Interviewer: The target is a bacterial putative restriction endonuclease domain-containing protein: MTTKVRMTAQDLWRLGEGDVRRELVNGEVIEMTPVGGVHGKITLRVSRKLVEHVDQQGGGEVLVGDVGFVLNLPTDPERVRAPDVAFVASDRLPEGQLPQGFLHGAPDLAVEVLSPTDNPVDIQQKVRDYLDAGARLVWVIAPAARTATVYRADSSARLLRETEALEGETVLPGFLLPLAEIFR

The starting nanobody, numbered sequentially along its chain, is: QVQLVETGGGLVQPGGSLRLSCTASGFTIRDANMHWVRQAPGKGLEWLSGINPNGGYTFYADSVKGRFTISRDNAKNTLYLQMNSLQPDDTAVYFCAKQSNDIVKPPEYYWGQGTQVTVSS

Co-folded model of the target and the binder:
Amino acid sequence: MTTKVRMTAQDLWRLGEGDVRRELVNGEVIEMTPVGGVHGKITLRVSRKLVEHVDQQGGGEVLVGDVGFVLNLPTDPERVRAPDVAFVASDRLPEGQLPQGFLHGAPDLAVEVLSPTDNPVDIQQKVRDYLDAGARLVWVIAPAARTATVYRADSSARLLRETEALEGETVLPGFLLPLAEIFR
Amino acid sequence: QVQLVETGGGLVQPGGSLRLSCTASGFTIRDANMHWVRQAPGKGLEWLSGINPNGGYTFYADSVKGRFTISRDNAKNTLYLQMNSLQPDDTAVYFCAKQSNDIVKPPEYYWGQGTQVTVSS
């Protein structure tokens, strides 16, 4: 009989930044394969537009680089997710400073860019985790299909085609990013 | 002054129903995850249910799933718990809790005063 080691978010942080991305789900570390070039390009394009918007309008911080968020879900308080891109509103950052370690709670916006190896069930669980933890907006970008799905805190979801645009809504007022620009 | 006030508790027979309310004053719950928690006589706190700020996502402990329903009305600054099929084991003081929205440290919770629910013949 083999008992799995149950990890905490602190344990995950102590593993450090390695050559793989890690998340923590129900005490178990999930290691991810390195992303491909299409994923990297799309992530960069989305991040750049978000940063340009925030630099001009203020309102918070854009985060990339697999930043860990301890979601504090009552059923799994130590759950750590690392979205491809995140935005955190200023009013959640006392004194305007980011911590050295993981953030606590969900970002206001979480962005997931799908890879060919992603399991759809796992992606839906990530979306649910962010929204359960208080995210206001979640974008799932599907490069292969050249679409995006927008999930909102009211449980609505909308599929966008390449001719449509991602909108920042109340999270990033005035932000608009046509899908054709990120898939070009 | 900032406070959360639970109402709607009372005595009910097994199999009965109650609806609890939790109203905030001095602050808004609109931007916060909200929770219901209970404490049975001589026991620790038991988390029951949570709801995201917009109300679109709800989640439940296995012990109450299917019997209890959490909801919120942000315009009234009020959180609700509909409790159906109550059993003697549901006898407890029921609290609502507001989860802090600060992202730089582990969340803090602000608790109400509690309301007593007693399920007995």
């Amino acid at each position: 009989m083999t008992t799995k080691v149950r990890m905490t978010a602190q344990d995950l942080w102590r593993l450090g930044e390695g050559d793989v991305r890690r998340e923590l789900v129900n005490g178990e570390v999930i290691e991810m394969t390195p992303v491909g070039g299409v994923h990297g390009k799309i992530t960069l394009r989305v991040s750049r537009k978000l940063v340009e918007h925030v630099d001009q309008q203020g309102g918070g911080e854009v985060l990339v680089g697999d930043v860990g968020f301890v979601l504090n879900l009552p059923t799994d308080p130590e759950r750590v997710r690392a979205p491809d891109v995140a935005f955190v509103a200023s009013d959640r950052l006392p004194e305007g400073q980011l911590p050295q370690g993981f953030l606590h709670g969900a970002p206001d916006l979480a962005v997931e860019v799908l890879s060919p190896t992603d399991n759809p069930v796992d992606i839906q669980q990530k979306v649910r985790d962010y929204l359960d933890a208080g995210a206001r907006l979640v974008w799932v970008i599907a490069p292969a299909a050249r679409t995006a799905t927008v999930y909102r805190a009211d449980s609505s979801a909308r599929l966008l085609r390449e001719t449509e645009a991602l909108e920042g809504e109340t999270v990033l007022p005035g932000f608009l990013l046509p899908l054709a620009e990120i898939f070009r | 002054q900032v406070q959360l006030v639970e109402t709607g508790g009372g005595l009910v027979q097994p199999g009965g129903s109650l609806r609890l309310s939790c109203t905030a004053s001095g602050f808004t719950i609109r931007d916060a995850n909200m929770h219901w928690v209970r404490q049975a006589p001589g026991k620790g706190l038991e988390w029951l249910s949570g709801i995201n700020p917009n109300g679109g996502y709800t989640f439940y402990a296995d012990s109450v799933k299917g019997r209890f329903t959490i909801s919120r009305d942000n315009a009234k600054n009020t959180l609700y718990l509909q409790m159906n099929s109550l059993q003697p084991d549901d006898t407890a003081v029921y609290f609502c809790a507001k989860q802090s929205n600060d992202i730089v440290k582990p969340p803090e919770y602000y608790w109400g005063q509690g309301t007593q629910v007693t399920v007995s013949s």

Designer: Every structure and outcome here comes from modelling, so statements about binding are predictions rather than measurements.

Interviewer: What does N33->F + I103->V do to the binder?

Designer: N33 in CDR1 grazes target D132, A133 and G134. I103 in CDR3 nestles among target F69, V88, R92, L93, L103 and H104, with backbone hydrogen bonds to R92 and H104. Predicted affinity is about unchanged, so the starting design remains the incumbent. F33 meets target P74, and V103 keeps all the old partners except F69. Binder N52 loses its hydrogen bond to target A153, so gains and losses may cancel.

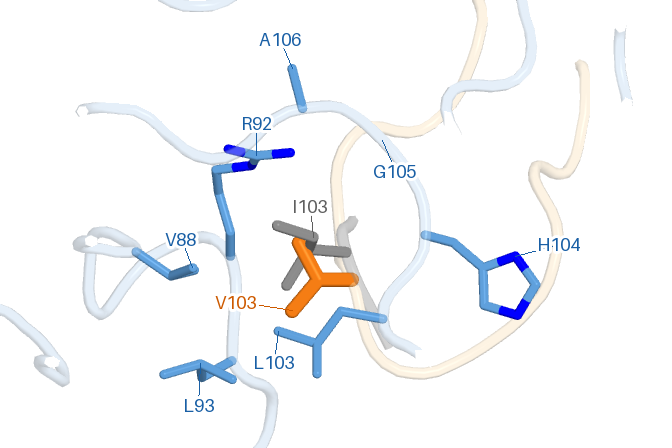
I103->V is shown near target V88, R92, L93, L103 and H104, with the old side chain gray, the new one orange and target residues blue. Only one of the repeated predictions is pictured each time, with dashes for its possible hydrogen bonds; the discussion ignores those that don't recur across predictions.

Interviewer: How about G56->H + N101->W?

Designer: G56 in CDR2 shares a backbone hydrogen bond with target A153, while N101 in CDR3 touches and hydrogen-bonds to target R92. The pair is expected to hurt badly. The variant has no reliable placement on the target. Either larger side chain might crowd a close backbone approach, but their effects cannot be separated.

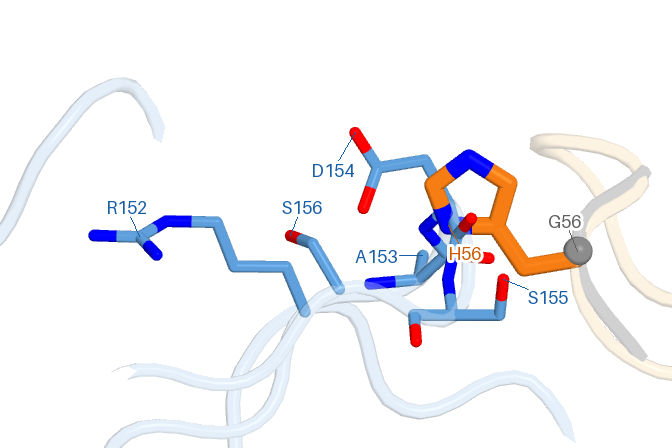
G56->H is shown beside target A153, D154 and S155, with the variant overlaid on the earlier design's pose.

Interviewer: And N101->Y alone?

Designer: This replaces the same asparagine against target R92, and the predicted effect is negative. Again the pose is uncertain, so I can only suggest that a bulky aromatic ring fits poorly here.

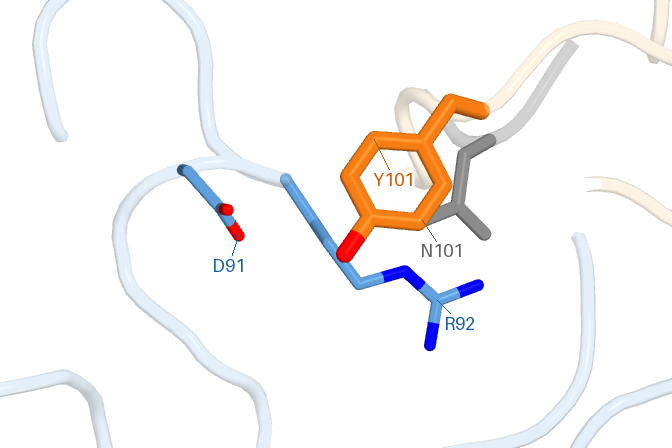
N101->Y is shown with target D91 and R92.

Interviewer: What happens with N54->Y + I103->V?

Designer: N54 in CDR2 rests against target A153 and D154, and I103 occupies the pocket around target V88, L93 and L103. Predicted affinity is higher, and this variant becomes the incumbent. Y54 retains target A153, while V103 gives up target F69 but preserves its backbone bonds. Valine plausibly suits this greasy pocket, though the contacts do not explain the gain, and neither mutation can take sole credit.

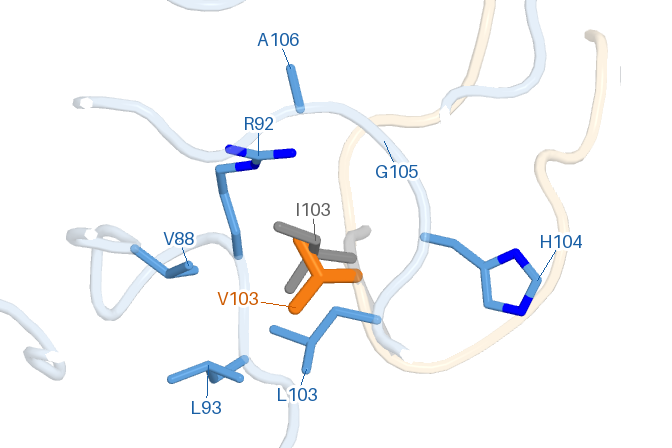
I103->V is shown among target V88, R92, L93, L103 and H104.

Interviewer: What about V103->E + K105->Y?

Designer: V103 sits in that pocket, and K105, also in CDR3, only brushes target H104. Predicted affinity is far lower. No dependable pose emerges. Burying a carboxylate among nonpolar side chains is a likely cost, although the tyrosine may contribute.

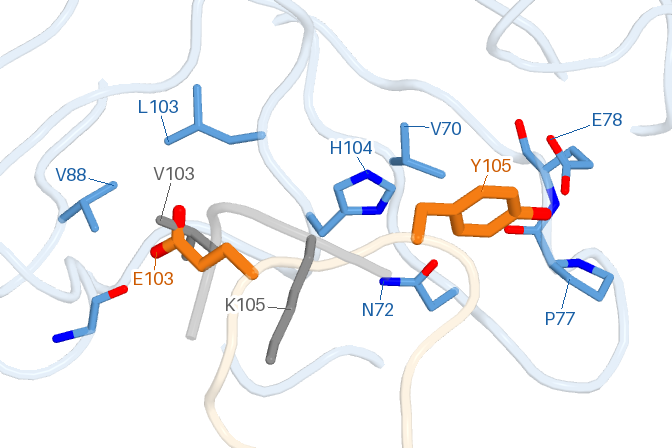
V103->E + K105->Y is shown near target N72, V88, R92, L103 and H104, with the variant overlaid on the earlier design's pose.

Interviewer: How does H35->Y + V103->W fare?

Designer: H35 in CDR1 scarcely reaches target P74, while V103 pairs its backbone with target R92 and H104. These mutations are expected to hurt. Y35 now lies against target P74, and W103 extends to target G105, P107 and D108 but loses the backbone bond to R92. Binder N33 and F59 also lose contact with target D132. The large indole may displace the loop, though this variant does not isolate it.

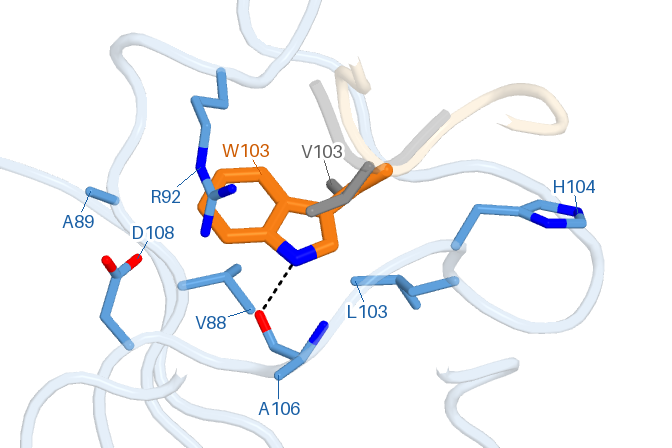
V103->W is shown with target V88, R92, L103, H104 and D108.

Interviewer: What does Q99->N do?

Designer: Q99 in CDR3 makes only glancing contact with target N72. The predicted effect is negative. The shorter N99 has no lasting target contact, while binder N33 gains a hydrogen bond to target A133. Glutamine's reach may matter, or it may support the loop's shape, but the contacts explain little.

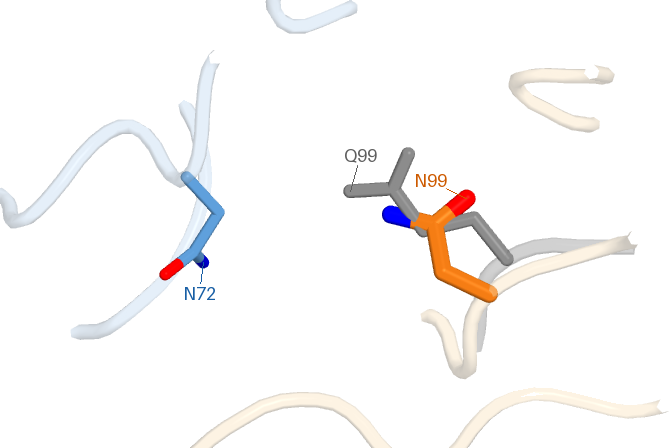
Q99->N is shown beside target N72.

Interviewer: And N101->D + V103->W?

Designer: In the incumbent, both N101 and V103 bond through their backbones to target R92. Predicted affinity is lower with this pair. D101 merely skims target N72 and R92. W103 reaches target A106 and P107 and hydrogen-bonds to the backbone of A89, but both bonds to R92 disappear. Both W103 variants lose backbone pairing there, which suggests that extra packing is a poor substitute, although each carries another mutation.

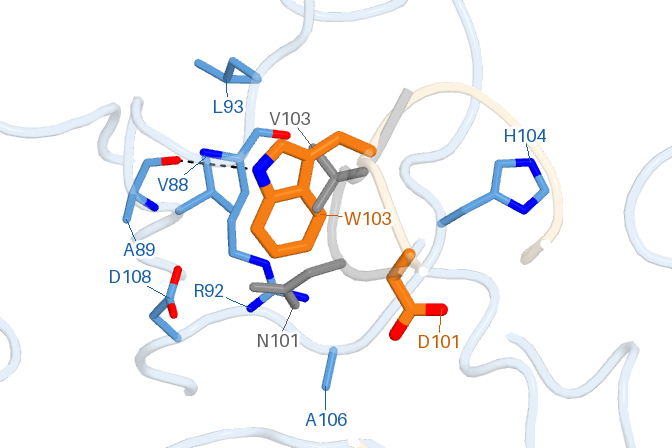
N101->D + V103->W is shown with target V88, A89, R92, L93 and H104.

Interviewer: What comes of N101->E + P106->T?

Designer: N101 supplies that backbone bond to target R92, and P106 in CDR3 leans on target H104. The predicted effect is roughly neutral, so the incumbent stays. E101 keeps the bond, while T106 has only a light touch on H104. Position 101 may tolerate a different side chain provided its backbone stays in place.

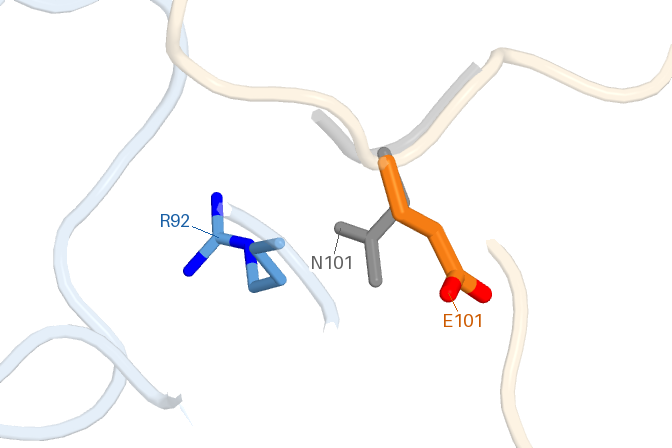
N101->E is shown next to target R92.

Interviewer: How about F59->D?

Designer: F59 in CDR2 lies against target P74 and D132. The mutation is expected to hurt. D59 loses both contacts and just grazes target T75. The likely cost is the missing ring against the proline, and a negative charge near target D132 may also be unwelcome.

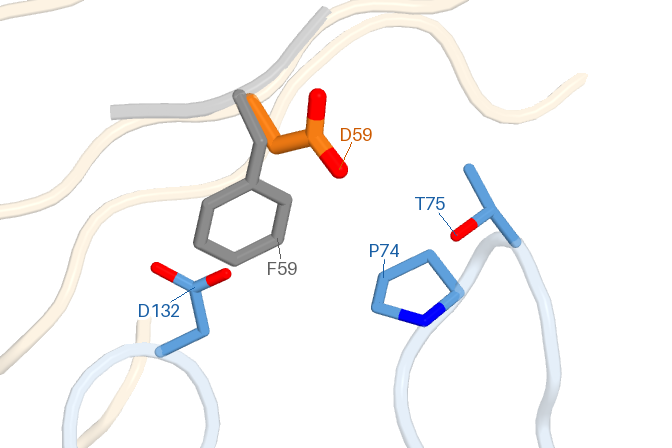
F59->D is shown with target P74, T75 and D132.

Interviewer: What happens with Y57->R?

Designer: Y57 in CDR2 rests on target R128, L131, A153 and S155. The predicted effect is positive, and R57 joins the incumbent. Arginine still touches target L131, forms a salt bridge with D132 and hydrogen-bonds to S155. Its long chain and charged tip probably suit this mix of nonpolar and acidic surface. Nearby, binder N52 exchanges its bond to target A153 for one to the D132 backbone, which binder N33 releases.

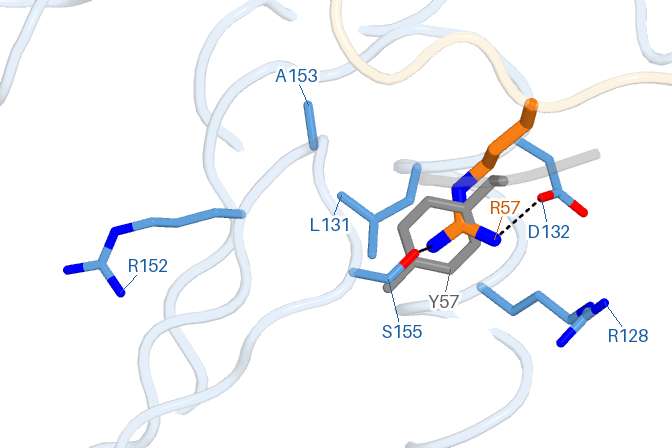
Y57->R is shown among target R128, L131, D132, A153 and S155.

Interviewer: And K105->E?

Designer: K105 has only marginal contact with target H104. Reversing its charge lowers predicted affinity. E105 touches H104 just as lightly, so the contacts offer no explanation. Longer-range electrostatics or loop shape could be involved.

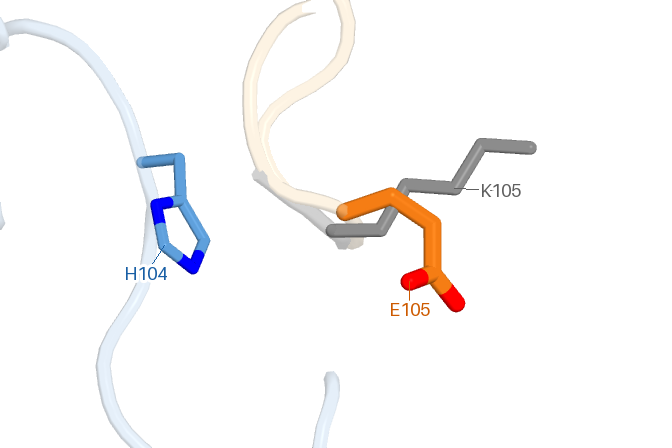
K105->E is shown beside target H104.

Interviewer: What does N33->W do?

Designer: In the incumbent, N33 hardly reaches target A133. This mutation is expected to help greatly, and it is carried forward. W33 presses against target P74 and A133 and hydrogen-bonds to the A133 backbone. Tryptophan probably fills an underused space with a broad ring that can also donate a hydrogen bond. The earlier F33 lacks that donor, though it sits in a different background, so the comparison is only suggestive.

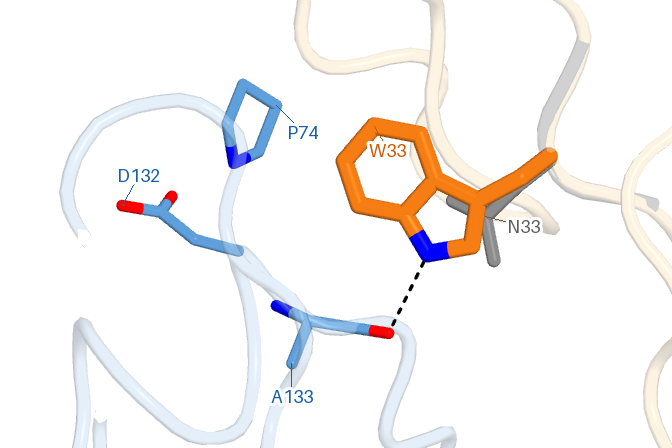
N33->W is shown with target P74, D132 and A133.

Interviewer: How does P107->H fare?

Designer: The binder's P107 in CDR3 sits against target N72. Predicted affinity is lower with histidine. H107 makes little contact with N72, and binder V103 loses target V88 and L93. Proline's rigidity may hold the loop so that the valine stays seated.

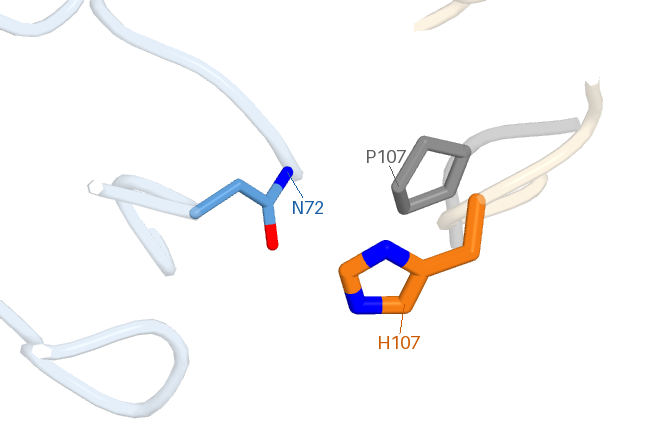
P107->H is shown next to target N72.

Interviewer: What about F59->V?

Designer: F59 still contacts target P74 and D132. The predicted effect is strongly negative. V59 only brushes target T75, binder W33 loses its hold on target A133, and binder V104 leaves target P99. Binder R57 also ends up near the like charge of target R128. Since aspartate and valine both fare worse, the phenyl ring probably helps position the surrounding interface.

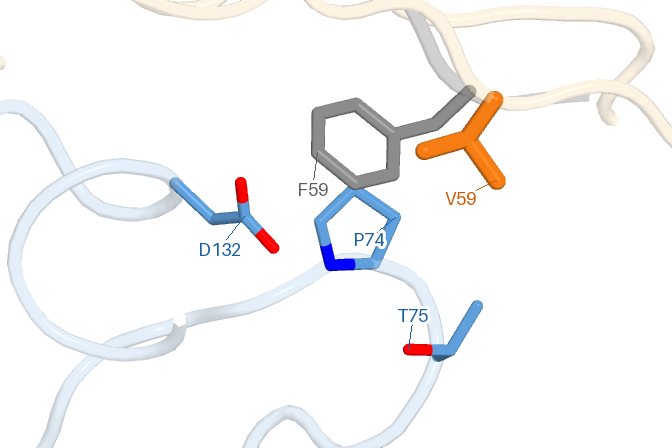
F59->V is shown with target P74, T75 and D132.

Interviewer: Which design comes out best overall?

Designer: The incumbent carrying N33->W + N54->Y + Y57->R + I103->V has far higher predicted affinity than the start, and its interface is modelled with confidence. Its sequence is: QVQLVETGGGLVQPGGSLRLSCTASGFTIRDAWMHWVRQAPGKGLEWLSGINPYGGRTFYADSVKGRFTISRDNAKNTLYLQMNSLQPDDTAVYFCAKQSNDVVKPPEYYWGQGTQVTVSS

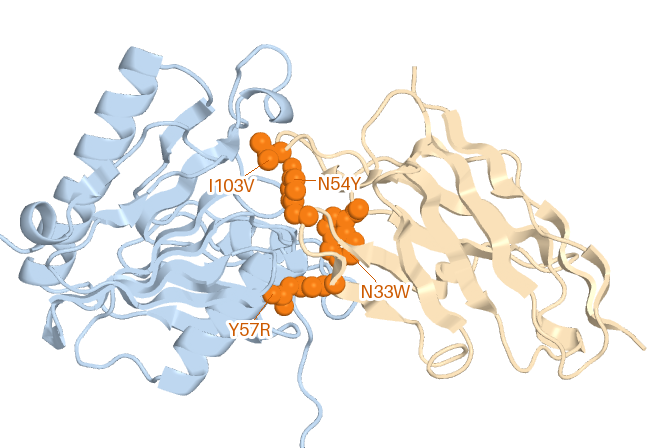
The whole final complex is shown with the target pale blue, the binder pale orange and the side chains that differ from the start as orange spheres.

Interviewer: What does this target want from a binder?

Designer: The predictions favor a grip on two patches. Around target P74 and L131 to A133, they favor tryptophan at binder position 33 for packing and a hydrogen bond, phenylalanine at 59 against the proline, and arginine at 57 to pair with target D132. W33 and R57 are the gains traceable to single mutations. Binder Y54 ends up against target R136, but its own contribution is unresolved.

At the pocket around target V88, L93 and L103, they favor a compact nonpolar residue at binder position 103, valine or isoleucine, with its backbone bonded to target R92 and H104. Binder position 101 is best left able to make its own backbone bond to R92, with proline at 107 against target N72.

The predictions argue against aspartate or valine at binder position 59, aromatics at 101 and, less certainly because those variants carry paired mutations, glutamate or tryptophan at 103 and histidine at 56. They also favor keeping binder Q99 and K105, since even residues with little direct contact can be costly to change.